# Shaping a helical minibinder against a Melainabacteria protein

An aspartate sits on a loop of our target, with a valine on one side and a glutamate on the other, placing negative charge right beside a hydrophobic side chain. The target is a cytoplasmic protein from Candidatus Melainabacteria bacterium, possibly just one domain of it. Every structure and binding outcome here is computed, and none is measured.

The target sequence: MFFLRMMDGDIKTDTAMDHLPAECSKCKRPLCLRQKVMNLTVGNVDELFCLECLGQESDRKAVEVLLTLKGYALSRECFSKEWRRYTTVDDCPDRLGCCPEQCFSQP

The starting minibinder, 74 residues long: PLSRVERVRRTFRRLRASMPGLSYEQRIAAVDEMFARLVRELRAEGPSPEEERAFATIYQRHRAALEFYRDHPQ

The predicted pose of the binder on its target:
Amino acid sequence: MFFLRMMDGDIKTDTAMDHLPAECSKCKRPLCLRQKVMNLTVGNVDELFCLECLGQESDRKAVEVLLTLKGYALSRECFSKEWRRYTTVDDCPDRLGCCPEQCFSQP
Amino acid sequence: PLSRVERVRRTFRRLRASMPGLSYEQRIAAVDEMFARLVRELRAEGPSPEEERAFATIYQRHRAALEFYRDHPQ
Repeated sequence: MFFLRMMDGDIKTDTAMDHLPAECSKCKRPLCLRQKVMNLTVGNVDELFCLECLGQESDRKAVEVLLTLKGYALSRECFSKEWRRYTTVDDCPDRLGCCPEQCFSQP
Repeated sequence: PLSRVERVRRTFRRLRASMPGLSYEQRIAAVDEMFARLVRELRAEGPSPEEERAFATIYQRHRAALEFYRDHPQ
């Protein structure tokens, strides 16, 4: 059994991102990779929230949360590597319902 | 009153907050030990299979996050 798993040769990346919830715990909106990263920067692991719900908790607009947490994410290698997996706005699954200009802007 | 699942969530959040100064390996070991303890204590309460799966999921998320931080130092 273990031998067959090793012989399969198709090893998928098993990262912390794979174990994170796929949806906002409050509003059930699907979470993109960058939203998951931003949640990790603030210590959210077992319940994650979209930018709008994070903003509601701190009385801030989604774009304000994004700009703050993007800064934290880009300052640390572990987060910035995941952040940069999206290279263009086409990688964003929710371009119309989020902040694509700010999310994909240069620092 | 908190559900059993919410009590488990709070337990792991408090544990994580109580470990400044420990290595990530020590923090992972503490998370593993806490889960083993919770399984023993909660077994007597008779949790449903759905609750048991939720407990394991919460544990795995906290453990995987620590592994991620350990494997990607600043």

The starting design has no reliably predicted placement on the target. We compare each candidate with the working design, meaning the best one so far. Substitutions always belong to the binder.

## The binder's helices and tail

Does F68K, in the third helix, enhance predicted affinity? No, it diminishes it. An aromatic ring gives way to a flexible, charged chain, but neither version docks convincingly, so no contact can explain the drop.

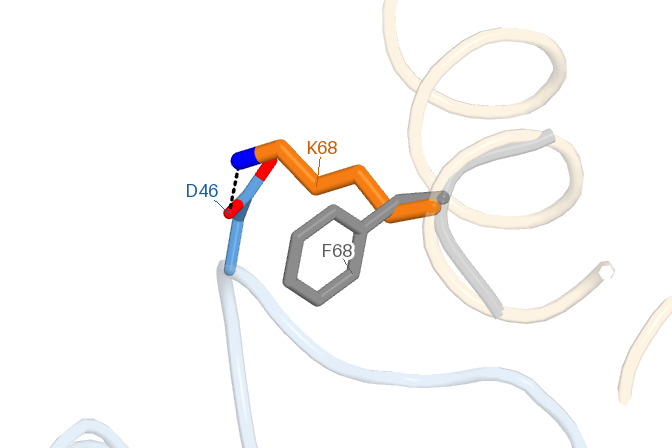
F68K near target Asp46, with the old binder overlaid on the new pose; in close-ups the old side chain is gray, the new one orange and target residues blue. Each close-up shows one of several predicted models, with close polar atoms joined by dashes; the description keeps to bonds found in a majority of the models.

Are R16N in the first helix and R61F and A65F in the third likely to reinforce the interaction? No, they likely undermine it. Two positive charges go and two rings arrive, yet the placement stays uncertain, and we cannot single out a cause.

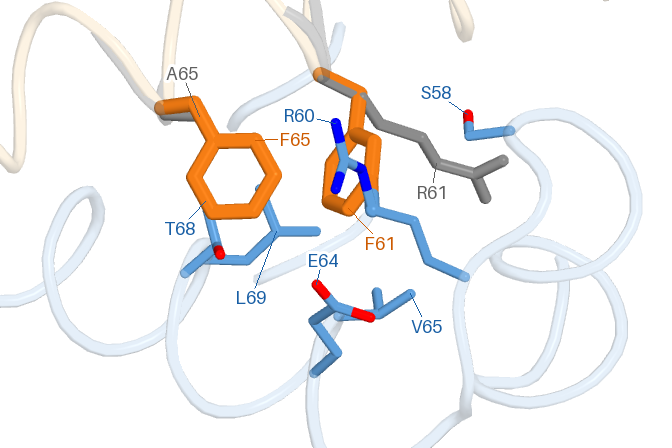
R61F and A65F with target Ser58, Arg60, Glu64, Val65, Thr68 and Leu69, the old binder overlaid on the new pose.

Does Q74G, at the tip of the tail, impair binding? No, predicted binding is about the same. Dropping this side chain does not settle the binder onto the target, and we keep the starting design.

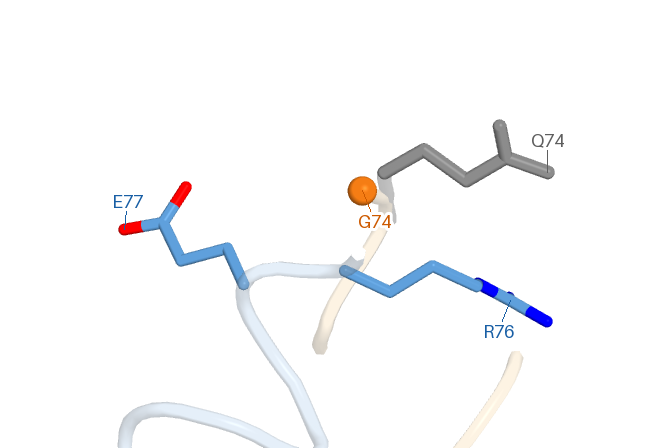
Q74G beside target Arg76 and Glu77.

With R9K and R16Q in the first helix and R61K in the third, is the binder tighter or looser? Looser, by prediction. Three arginines lose their guanidinium groups at once, and again there is no trustworthy pose to interpret.

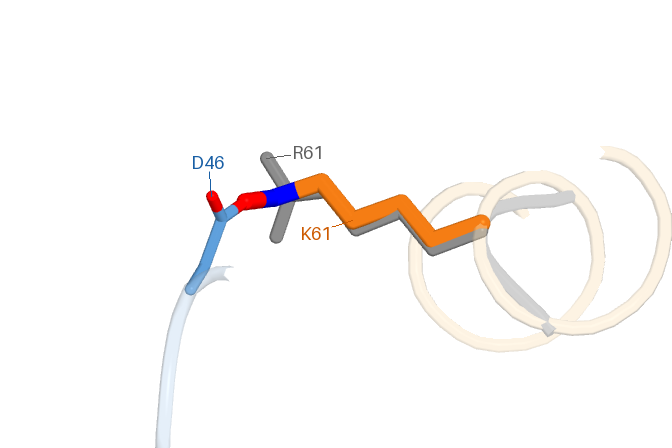
R61K near target Asp46, with the old binder overlaid on the new pose.

What should we expect from H62Y, in the third helix? Binding likely improves. The binder now has a credible placement, with Tyr62 lying against target Val45 and Asp46. Tyrosine plausibly suits this mixed surface because it offers a ring to the valine and a polar tip near the acid. This candidate becomes the working design.

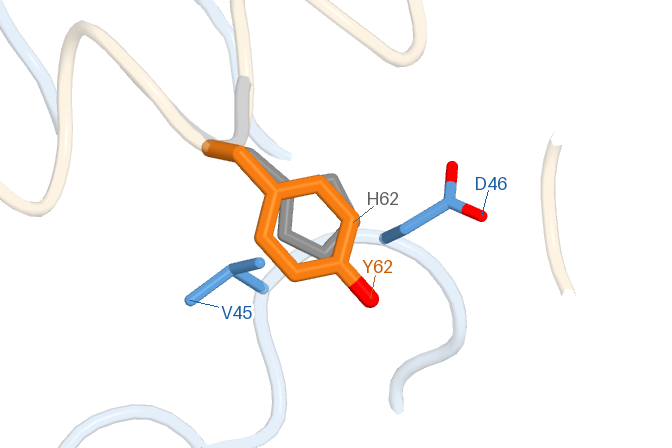
H62Y with target Val45 and Asp46, the old binder overlaid on the new pose.

## The target's helices and acidic loop

Does F68W compromise recognition of the target? No, predicted recognition improves. Binder Phe68 rests against target Ala16, Cys78, Phe79 and Glu82. Tryptophan keeps the first three, reaches Leu40 and Thr13, and forms a hydrogen bond with the Thr13 backbone. The larger ring probably fills this mostly hydrophobic patch better while adding a donor that phenylalanine lacks. We carry Trp68 forward.

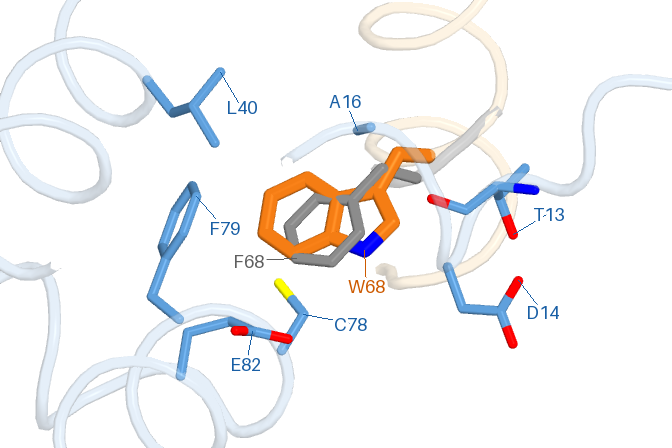
F68W among target Thr13, Asp14, Ala16, Leu40, Cys78, Phe79 and Glu82.

Does R61Y enhance affinity over the working design? No, predicted affinity falls sharply. Binder Arg61 makes a salt bridge with target Asp46, hydrogen-bonds to the His19 backbone and touches Pro21 and Val45. With tyrosine, the placement becomes uncertain again, suggesting that this design depends on the arginine's polar links.

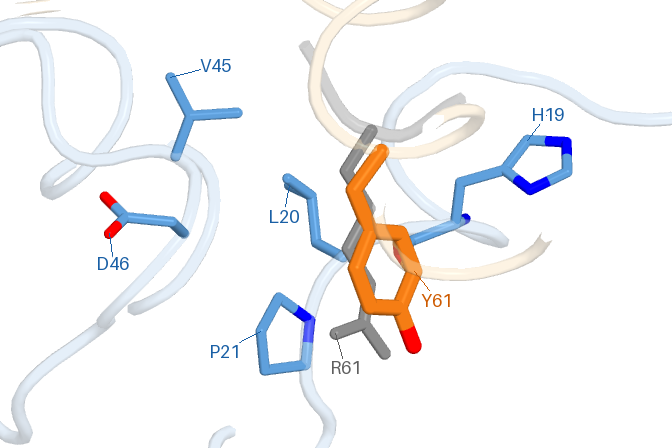
R61Y with target His19, Leu20, Pro21, Val45 and Asp46.

Is R9K likely to reinforce the interaction? No, it likely undermines it. Binder Arg9 lies against target Asp46 and Glu47 and forms a salt bridge with the aspartate, whereas lysine only grazes them. The charge is unchanged, so arginine's longer reach and broad guanidinium group seem to matter.

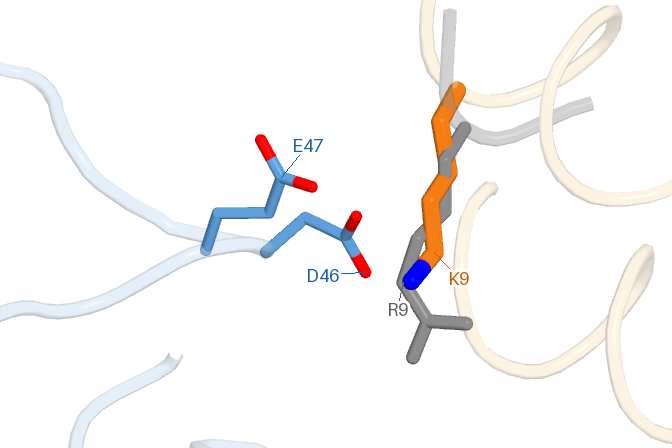
R9K beside target Asp46 and Glu47.

Does A36L, in the second helix, impair binding? Yes, predicted binding is impaired. Neither side chain keeps steady contact with the target. The binder shifts, bringing its Tyr69 onto target Leu40 and Val45 and moving its Glu6 away from the like-charged target Glu47. Those changes look helpful, so the contacts do not explain the loss.

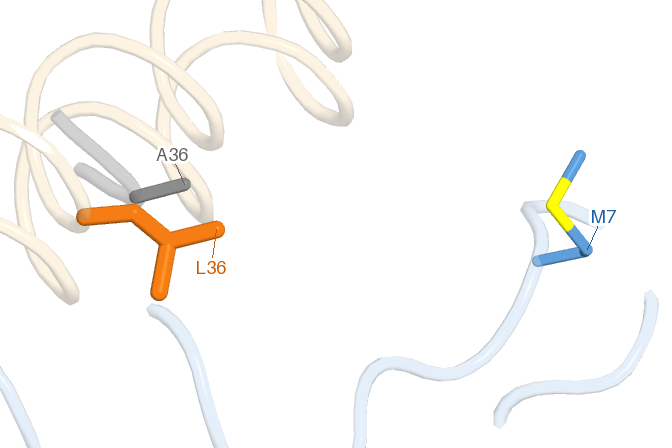
A36L with target Met7.

Does R9Q make a tighter or a looser binder? The prediction is much looser. Glutamine hydrogen-bonds to target Asp46 and still touches Glu47, but the salt bridge is gone. Binder Glu6 also leaves Glu47, without rescuing the result. A neutral hydrogen bond appears to be a poor replacement for arginine's charge pairing.

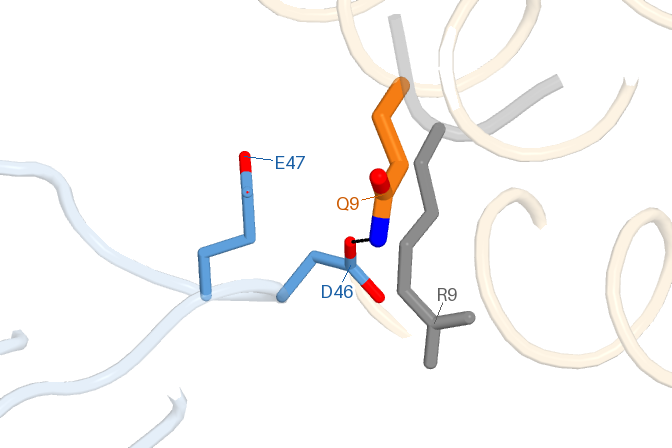
R9Q beside target Asp46 and Glu47.

What outcome do we expect from R16Y, in the first helix? Binding likely improves a great deal. Binder Arg16 touches target Gly43 and hydrogen-bonds to its backbone. Tyrosine gives up that bond but covers both Gly43 and Val45. Elsewhere, binder Arg61 gains a hydrogen bond to the Asp46 backbone, while Trp68 loses touch with target Leu40. Glycine has no side chain to get in the way, so a flat ring can plausibly settle over it and the nearby valine. Tyr16 joins the working design.

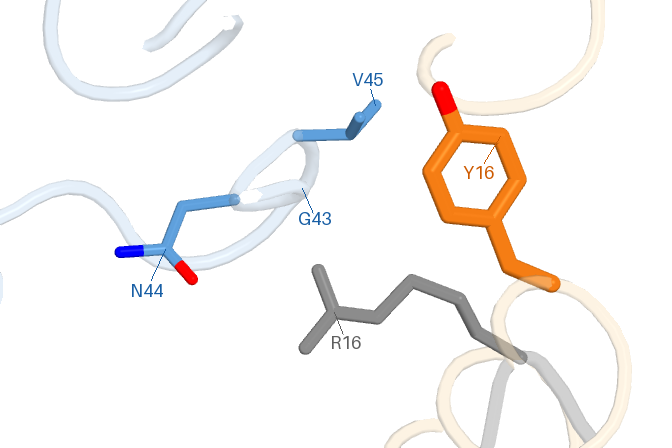
R16Y against target Gly43, Asn44 and Val45.

With Tyr16 in place, does R61Y compromise recognition? Yes, predicted recognition is severely compromised. The arginine's links to target His19 and Asp46 vanish, and the pose shifts so that Tyr61 meets target Met17, Leu40 and Phe79. Binder Tyr62 gains a hydrogen bond to Asp46, but Tyr16 leaves Gly43, Ile58 leaves Asp46 and Ala64 leaves His19. The ring seems to find hydrophobic partners at the expense of the existing fit.

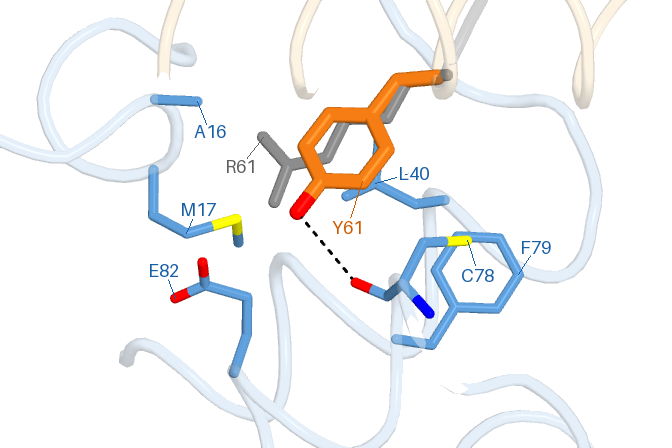
R61Y with target Ala16, Met17, Leu40, Cys78, Phe79 and Glu82, the old binder overlaid on the new pose.

## The rim and the center of the interface

Do D32F in the second helix, E52F in the third and H72A in the tail together enhance affinity? No, predicted affinity is greatly diminished. Position 32 only brushes the target before and after, and position 52 makes no lasting contact. Alanine loses the contact of binder His72 with target Cys78, and the pose shifts, although Trp68 gains target Leu40 and Glu82. The new rings find little to bind, but we cannot divide the blame among the three substitutions.

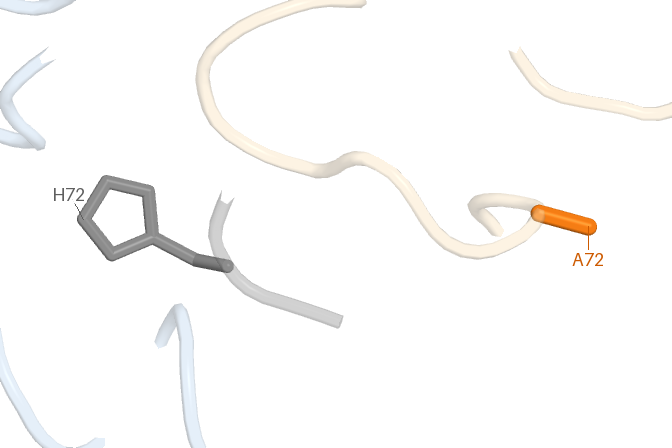
H72A, with the old binder overlaid on the new pose and no target residue close enough to draw.

Is R9Y likely to reinforce the interaction? No, it likely undermines it badly. Tyrosine cannot reproduce the salt bridge from binder Arg9 to target Asp46, and the binder no longer has a dependable placement. Like lysine and glutamine, it points to a need for both the charge and the shape of arginine.

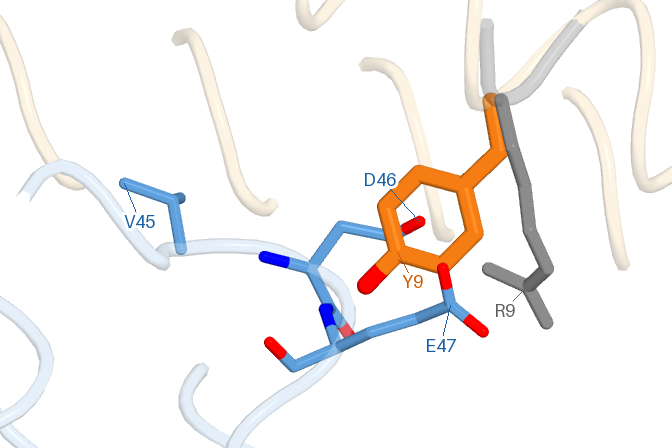
R9Y near target Val45, Asp46 and Glu47, with the variant overlaid on the earlier design's pose.

Does H72W impair binding? Yes, predicted binding is heavily impaired. Tryptophan keeps the histidine's contact with target Cys78 and adds Glu77. As the binder shifts, its Trp68 reaches target Glu82 and its Tyr69 reaches Cys78. These added contacts do not account for the loss, though the bulkier ring may push the binder into a poorer position.

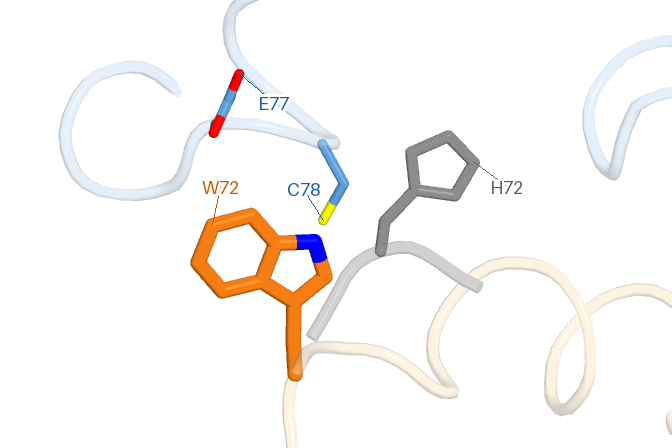
H72W beside target Glu77 and Cys78.

With Y16K, plus A56V and A64K in the third helix, is the binder tighter or looser? Much looser, by prediction. Binder Lys16 hydrogen-bonds to the backbone of target Gly43, as arginine did, but loses Val45. Position 56 goes from grazing target Met6 to resting on Met7, and Lys64 keeps target His19 while bonding to the Lys12 backbone. Binder Glu6 moves away from Glu47, and Arg61 loses its bond to the Asp46 backbone. Losing the ring at 16 is a plausible cause, though this candidate does not isolate it.

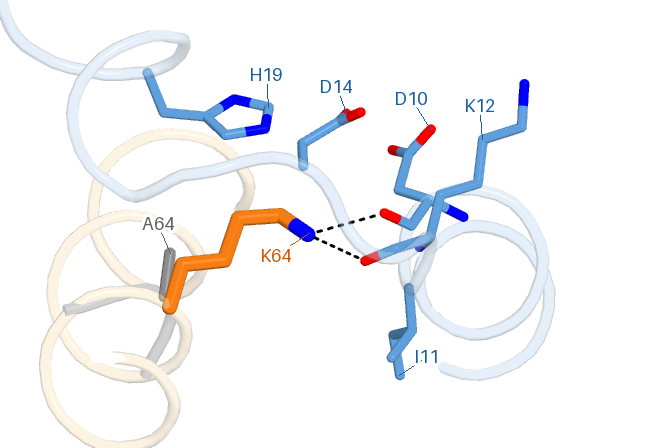
A64K with target Asp10, Ile11, Lys12, Asp14 and His19.

What should we expect from R61Y, A64I and Q74N together? Binding likely improves. Binder Tyr61 gives up the arginine's salt bridge and hydrogen bonds and lies against target Leu20, Pro21 and Asp46. Where alanine touched only target His19, Ile64 also reaches Ala16 and Leu20. Position 74 leaves target Glu77 and only skims Arg76 and Cys78.

The pose shifts too. Binder Ile58 leaves Asp46 and Arg9 stops packing against it, but Arg9 gains a hydrogen bond to its backbone and a salt bridge with Glu47, while binder Arg13 pairs with Asp46. R61Y alone fared badly twice, so its company evidently matters. Perhaps Ile64 steadies the ring beside Leu20 while the first helix supplies the missing charge, but neither companion substitution is tested alone. We keep all three.

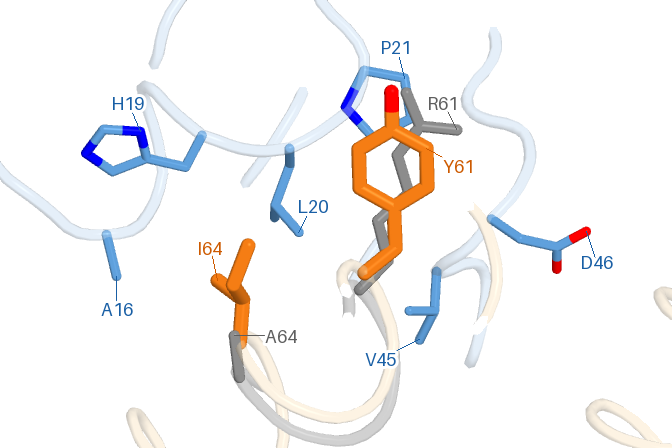
R61Y and A64I with target Ala16, His19, Leu20, Pro21, Val45 and Asp46.

## The whole interface

That candidate is the best overall. It carries R16Y, R61Y, H62Y, A64I, F68W and Q74N, has a confidently modelled interface, and is predicted to bind far better than the starting design.

Its sequence: PLSRVERVRRTFRRLYASMPGLSYEQRIAAVDEMFARLVRELRAEGPSPEEERAFATIYQYYRIALEWYRDHPN

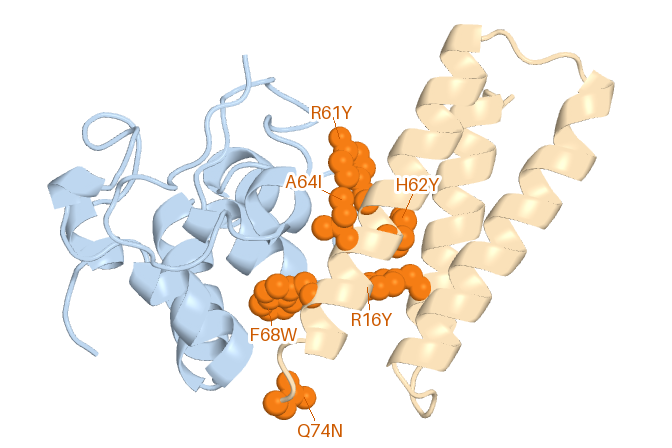
The final complex, with the target pale blue, the binder pale orange and side chains that differ from the start as orange spheres.

What, then, does this target want? At its acidic Asp46 and Glu47, the predictions favor arginines from the binder's first helix: Arg9 and Arg13 both end up forming salt bridges with the pair. Beside those charges they favor tyrosines, with binder Tyr16 over target Gly43 and Val45, and Tyr62 against Val45 and hydrogen-bonded to Asp46.

For the patch formed by target Ala16, Met17, Leu40, Cys78 and Phe79, they favor tryptophan at binder position 68, which in the final model also hydrogen-bonds to target Glu82. Near target His19, Leu20 and Pro21, they favor Tyr61 and Ile64, tested only together with Asn74; without those companions, arginine is preferred to tyrosine at 61. Binder Ala65, Tyr69 and His72 complete the surface against target Val45, Phe79 and Cys78, respectively.

The predictions argue against lysine, glutamine or tyrosine at binder position 9, tryptophan at 72, and extra hydrophobic bulk at positions such as 36 that have no steady target partner.